Side-chain choices in a minibinder for a bacterial ATP-binding protein

The target is a bacterial ATP-binding protein, or possibly one domain of it.

Target sequence: MAIKADALKKLIEENLIGASIKIEDTMGDGDHYKATIVYAGFAGKSRVEQHKMVYGALGEIMGGALHALSLETRAE

Starting binder: GLSKAQRKARRLIRRFKRLVKKLPKKERPYAYTRMAYYLFKKYGIDATYDEETEELEVEMSEEGAKELLKNPGFIEEVL

A model of the two together, with the target as the first chain:
């Protein structure tokens, strides 16, 4: 069962309070998403550290309901 | 200085990268991101996909490398 874009956005929002999140269904198939996340909490963190914060927010869904995600993270 | 385990583990990551190049180009960023996520969540290995360089960046300790080597089937689990 694939995750919907609005559910993915809410999951990230719940874990990265105050982040600006854009979810793009890149192939129009409800299965391939690009998440662009702008979050002040990323300031001073490397790309790896920023992405690890997102991985934590996603929990176990990356192995099941969400298999096709790409990430863009920025502090501003 | 890389240890023997780190060198072996990096060879497995290179094998994963070769397999990803057999995928349609549009699928490749997603496969790399799944691997980065898997390496972090399962082994605590720092990994990320850099869209600008189109590279999977992996930083693993000798300890992380040894743990990864115990499950060489991880490539198939991610793909």
């Amino acid at each position: 069962m694939a995750i919907k874009a609005d559910a993915l956005k809410k999951l990230i929002e719940e874990n990265l309070i105050g982040a600006s999140i854009k979810i793009e269904d890149t192939m129009g198939d409800g299965d391939h998403y690009k998440a662009t996340i702008v979050y002040a909490g990323f300031a001073g963190k490397s790309r790896v550290e920023q992405h690890k914060m997102v991985y934590g927010a996603l929990g176990e869904i990356m192995g099941g309901a969400l298999h096709a995600l790409s990430l863009e993270t920025r502090a501003e | 200085g890389l240890s023997k385990a780190q060198r072996k583990a990096r060879r497995l990551i290179r094998r994963f990268k070769r397999l990803v190049k057999k995928l349609p180009k549009k699928e490749r960023p997603y496969a790399y991101t799944r691997m980065a996520y898997y390496l972090f969540k399962k082994y605590g290995i720092d990994a990320t996909y850099d869209e600008e360089t189109e590279e999977l960046e992996v930083e693993m300790s000798e300890e992380g490398a040894k743990e990864l080597l115990k499950n060489p089937g991880f490539i198939e689990e991610v793909l």

Every structure and outcome here is a computer prediction, and none has been measured.

Does the binder attach better after E27→D + Y30→L? Its E27 hydrogen-bonds to target H32, while its Y30 hydrogen-bonds to target T26 and rests against H32, A68, L69 and S70.

Prediction: No, far less well. The model cannot place this variant reliably. A shorter acid may miss the histidine, and leucine may cover too little of the ring's patch. The starting design remains the current lead.

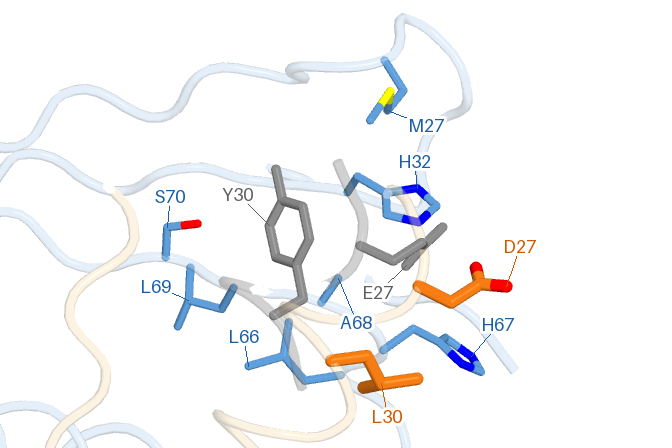
E27→D + Y30→L near target H32 and A68 to S70, with old side chains gray, new ones orange and target residues blue. The close-ups each come from a single predicted structure, whose polar contacts are dashed; the discussion ignores those that don't recur across predictions.

How does R34→K + E57→L alter recognition of the target? Binder R34 lies against target H67 and hydrogen-bonds to its backbone; binder E57 has no lasting contact.

Prediction: Recognition worsens, and the variant is dropped. The new lysine only grazes target M62, G63 and H67, and the leucine grazes V48. Binder T48 and E52 gain contacts, apparently without compensating. Either substitution could be responsible.

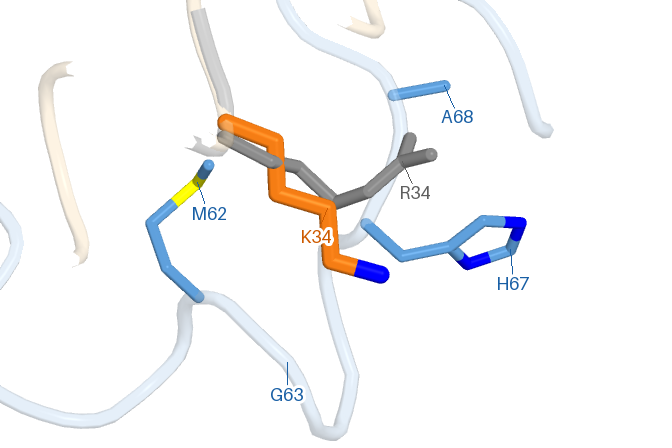
R34→K beside target M62, G63 and H67.

Does Y37→K + D46→W + D50→Y push affinity up or down? Binder Y37 sits against target Y55 and M62 and hydrogen-bonds to the G59 backbone. Binder D46 and D50 form salt bridges with target K52 and R47, respectively.

Prediction: Sharply down, with no dependable bound structure. Removing a well-seated ring and the acids facing a basic surface plausibly costs both fit and charge complementarity. The current lead stays.

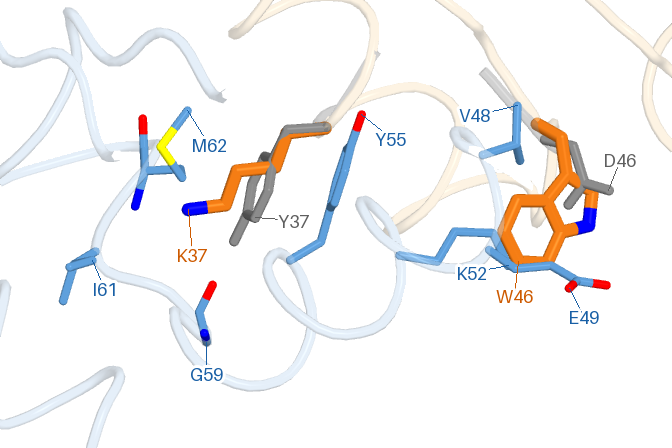
D46→W and Y37→K near target K52, Y55 and M62, with the variant overlaid on the earlier design's pose.

Is attachment stronger with Y30→F + K41→R + T48→M? Binder Y30 covers the patch around target H32 and bonds to T26, and K41 brushes target Y55 and G59. Binder T48 touches target R47 and V48 and hydrogen-bonds to H51.

Prediction: Yes, and this variant becomes the current lead. F30 covers the same patch without the hydrogen bond. R41 rests on target G59 and forms a salt bridge with E60, while M48 lies across target R47, V48 and H51. The new charge pair and added nonpolar surface may both help.

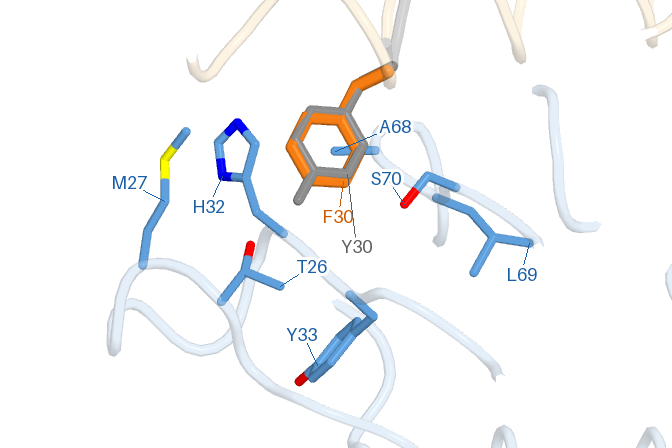
Y30→F among target T26, H32, A68, L69 and S70.

What does R41→K + E51→P do to recognition? Binder R41 pairs with target E60. Binder E51 pairs with target K34, though it also sits near the like-charged E72.

Prediction: Recognition worsens, so the current lead is kept. K41 holds no stable contact, P51 merely leans on target E72, and binder E27 stops nestling against H32. The lost salt bridges probably matter; lysine keeps arginine's charge but has less reach.

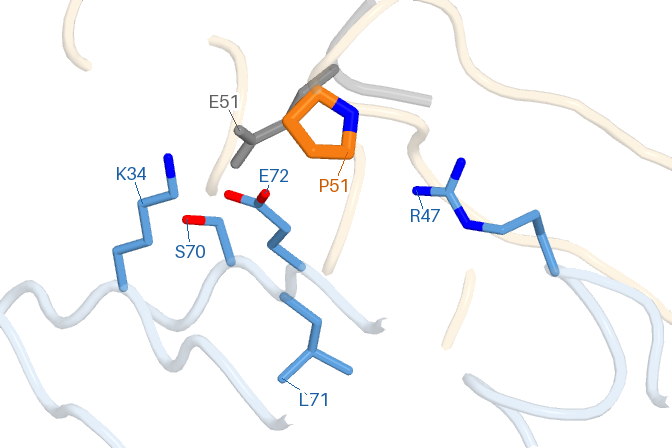
E51→P near target K34 and E72.

Which way does R10→K + K26→Y move affinity? Binder R10 makes no regular contact with the target, and K26 lies against target M27.

Prediction: Up, and both substitutions enter the current lead. K10 stays off the interface, while Y26 takes over the contact with M27. An aromatic ring is a good partner for methionine, making position 26 the likelier contributor, though it is not tested alone.

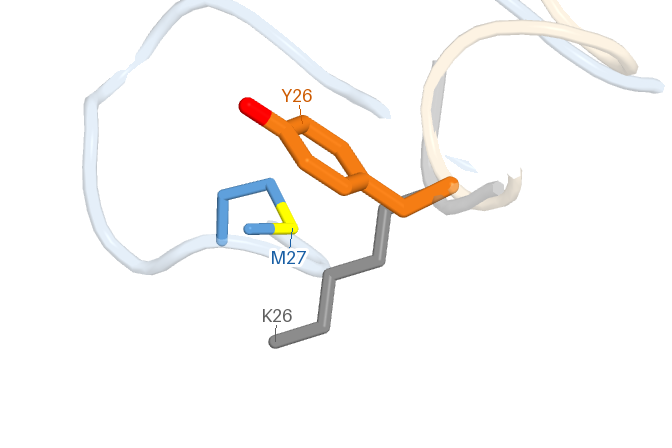
K26→Y beside target M27.

Will the binder hold on better with F40→Y + T53→S? Its F40 rests on target K52 and Y55, and its T53 has no persistent contact.

Prediction: No, about as before, and neither substitution is kept. Y40 touches the same residues, and S53 remains uninvolved. The added hydroxyl seems to find no partner.

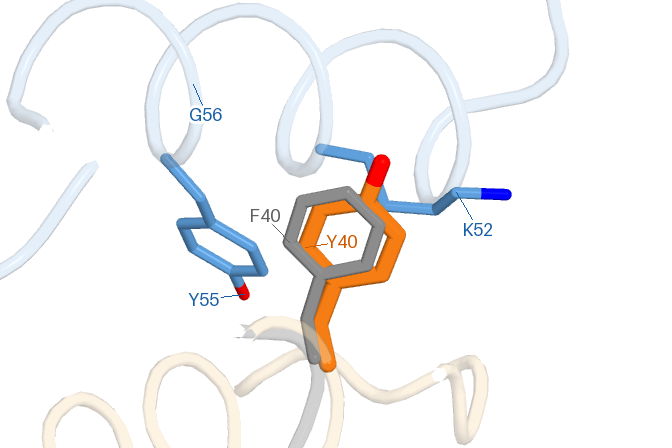
F40→Y beside target K52 and Y55.

How is recognition affected by E27→D + F30→I? Binder E27 hydrogen-bonds to target H32, and F30 spans H32, A68, L69 and S70.

Prediction: Recognition worsens greatly, and the variant is discarded. No trustworthy binding mode emerges. Branched isoleucine may be a poor replacement for a flat ring, but the shortened acid again confounds the comparison.

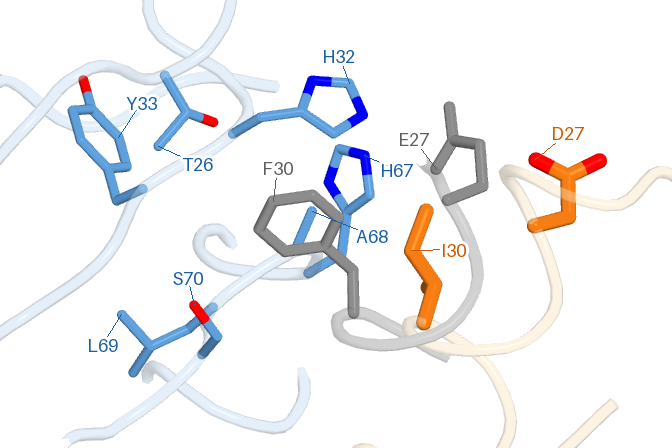
E27→D + F30→I near target H32, A68, L69 and S70.

Would you expect Y26→L + F40→Q to raise or lower affinity? Binder Y26 touches target M27, and F40 touches target K52 and Y55.

Prediction: Neither, it seems, so the current lead stands. L26 and Q40 preserve those contacts, while binder R41 shifts from target G59 toward Y55. Neither position appears to require a ring.

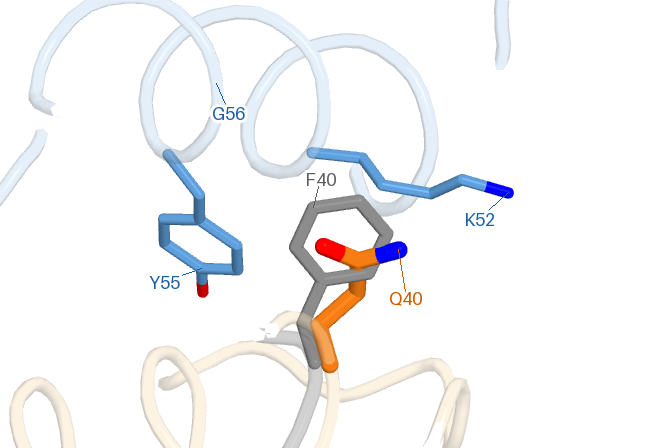
F40→Q beside target K52 and Y55.

Does A36→I + R41→I improve attachment? Binder A36 sits against target Y55, while R41 contacts target G59 and pairs with E60.

Prediction: No, attachment is far poorer, and the model finds no convincing placement. Isoleucine cannot form the salt bridge, and at position 36 it may crowd the target's tyrosine. Both substitutions are set aside.

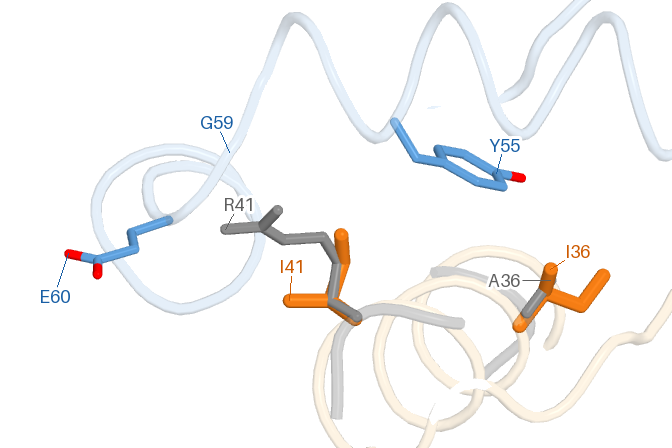
A36→I + R41→I near target Y55, G59 and E60.

What happens to recognition with E27→Q + F30→L? Binder E27 and F30 both meet target H32, and the ring extends over A68 to S70.

Prediction: Recognition worsens severely, leaving the current lead in place. The bound arrangement becomes uncertain. Glutamine keeps glutamate's length, so a shorter side chain at 27 cannot be the cause here; the missing charge or the missing ring could be.

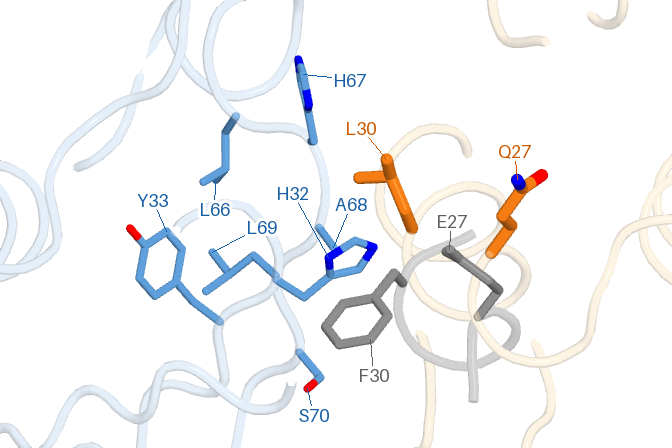
E27→Q + F30→L near target H32, A68, L69 and S70.

Does affinity rise or fall with E27→D + E51→K? Binder E27 bonds to target H32, and E51 forms a salt bridge with target K34.

Prediction: It falls, and the variant is not kept. D27 loses its hold on the histidine. K51 pairs with target E72 but brings a positive charge close to target K34. The complex still forms in the model, suggesting that E27→D alone does not explain the earlier collapses.

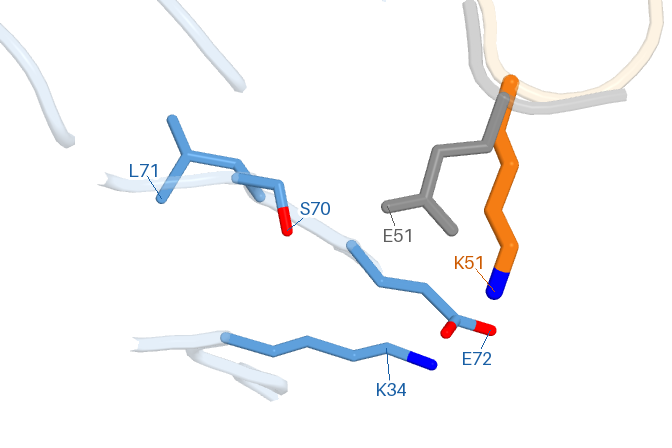
E51→K near target K34 and E72.

Can F30→M + R41→Y make the binder attach better? Its F30 covers target H32 and A68 to S70, and its R41 reaches target G59 and E60.

Prediction: No, far less well, and the current lead is unchanged. The model settles on no credible complex. Flexible methionine may not reproduce the ring's broad face, and tyrosine offers no positive charge to E60.

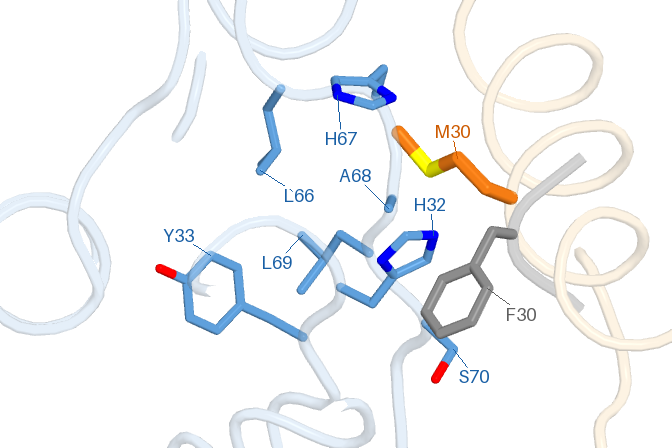
F30→M near target H32, A68, L69 and S70.

How does F30→Y + T33→N change recognition? Binder F30 occupies the patch beside target H32. Binder T33 touches target L69 and S70 and hydrogen-bonds to the L69 backbone.

Prediction: Recognition worsens greatly, and the variant is dropped. Y30 regains its bond to target T26. N33 still touches L69 but now bonds to target Y55, which loses its hydrogen bond to the backbone of binder A47. Since the starting design accommodates Y30, this rearrangement around N33 is the stronger suspect.

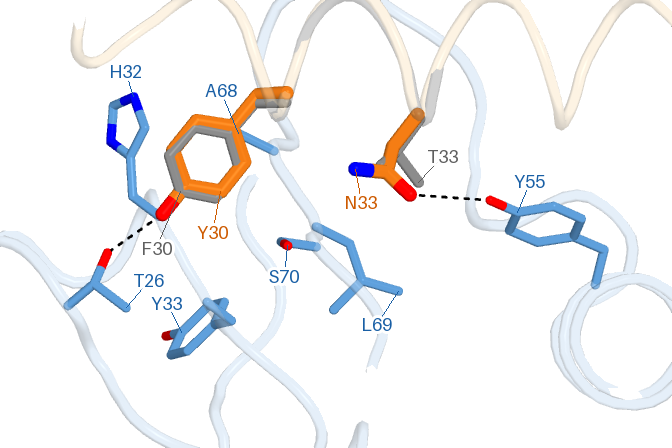
F30→Y + T33→N near target T26, H32, Y55 and L69.

Where does R41→K + A47→E + E57→D take affinity? Binder R41 pairs with target E60, the A47 backbone hydrogen-bonds to target Y55, and binder E57 skims target R47.

Prediction: Far down, so the current lead holds. K41 and D57 keep no regular contacts, and E47 only brushes target V48. Binder E27, T33 and Y37 also lose interactions. Such scattered losses suggest that the binder shifts, perhaps because glutamate fits badly where alanine sat.

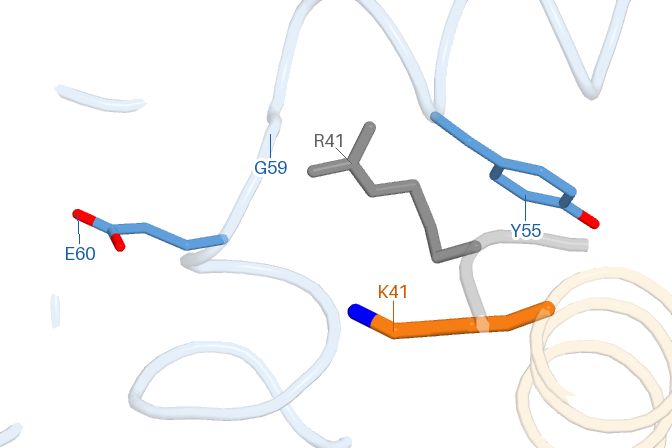
R41→K near target Y55, G59 and E60.

Is the binder better attached after R34→K + F40→Y? Its R34 bonds to the backbone of target H67, and its F40 lies on target K52 and Y55.

Prediction: Yes, and this variant becomes the current lead. Binder K34 settles against target M62, Y40 keeps the same partners, and Y37 gains contact with target L58. Closer packing here may help, but neither substitution brings a gain in its earlier pairing, and the contacts do not fully explain the difference.

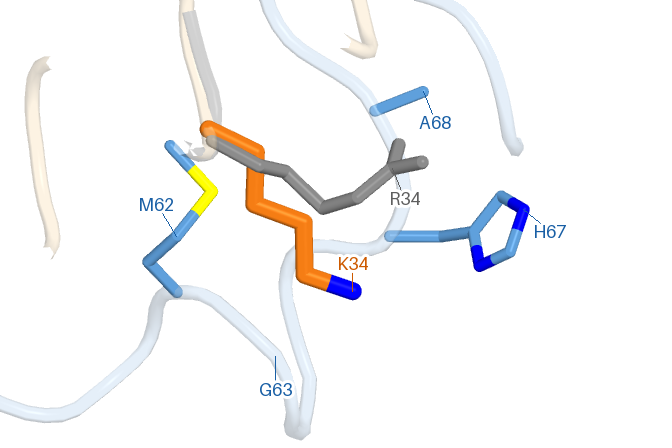
R34→K near target M62, G63, H67 and A68.

What is the effect of Y26→W + R41→L + E59→F on recognition? Binder Y26 touches target M27, R41 pairs with target E60, and E59 grazes target V48.

Prediction: Recognition worsens, and the current lead is retained. W26 spreads over target M27 and H32, F59 rests on V48, and L41 still touches G59. However, the salt bridge to E60 disappears, as does binder E27's hydrogen bond to H32. The added packing probably fails to repay these polar losses.

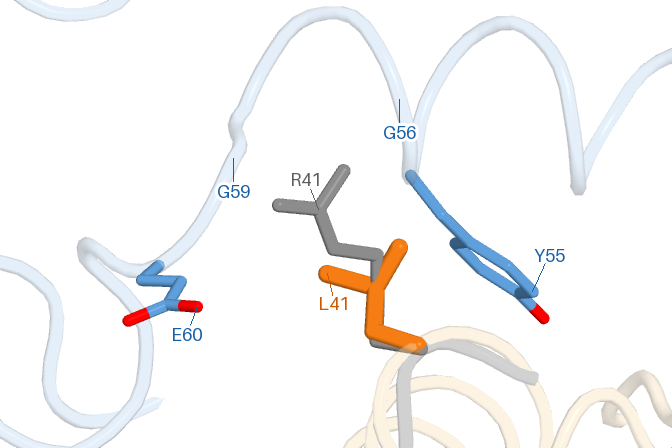
R41→L near target Y55, G59 and E60.

The best design overall carries R10→K + K26→Y + Y30→F + R34→K + F40→Y + K41→R + T48→M, and is predicted to bind far better than the starting one.

Final binder: GLSKAQRKAKRLIRRFKRLVKKLPKYERPFAYTKMAYYLYRKYGIDAMYDEETEELEVEMSEEGAKELLKNPGFIEEVL

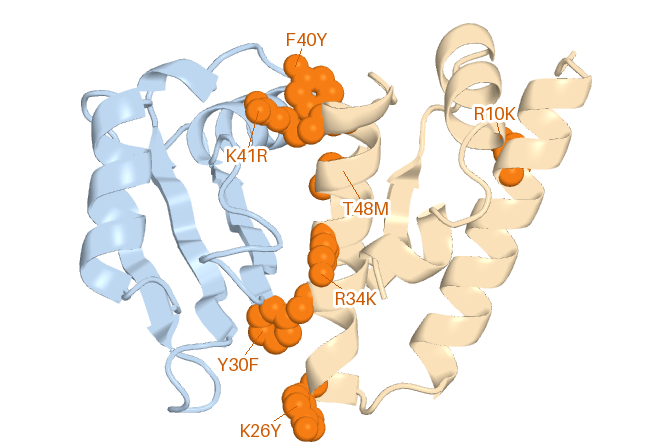
The whole final complex, with the target pale blue, the binder pale orange and side chains that differ from the start as orange spheres.

What, then, does this target want? With the caution that substitutions always come in groups, the predictions favor an aromatic ring at binder position 30, over target H32 and A68 to S70, flanked by E27 bonding to H32 and T33 bonding to the L69 backbone. They favor Y37 against target Y55, L58 and M62, small alanines at 36 and 47 beside Y55, and methionine at 48 across target R47, V48 and H51.

They also favor matched charges: binder R41 with target E60, D46 with K52, D50 with R47, and E51 with K34. Binder position 26 accepts tyrosine or leucine against target M27, position 40 tolerates a ring or glutamine, and the value of lysine at 34 seems to depend on context.

The predictions argue against a nonaromatic side chain at 30, asparagine at 33, added bulk at 36 or 47, and replacing E27 or any of the salt-bridging residues, even R41 with lysine.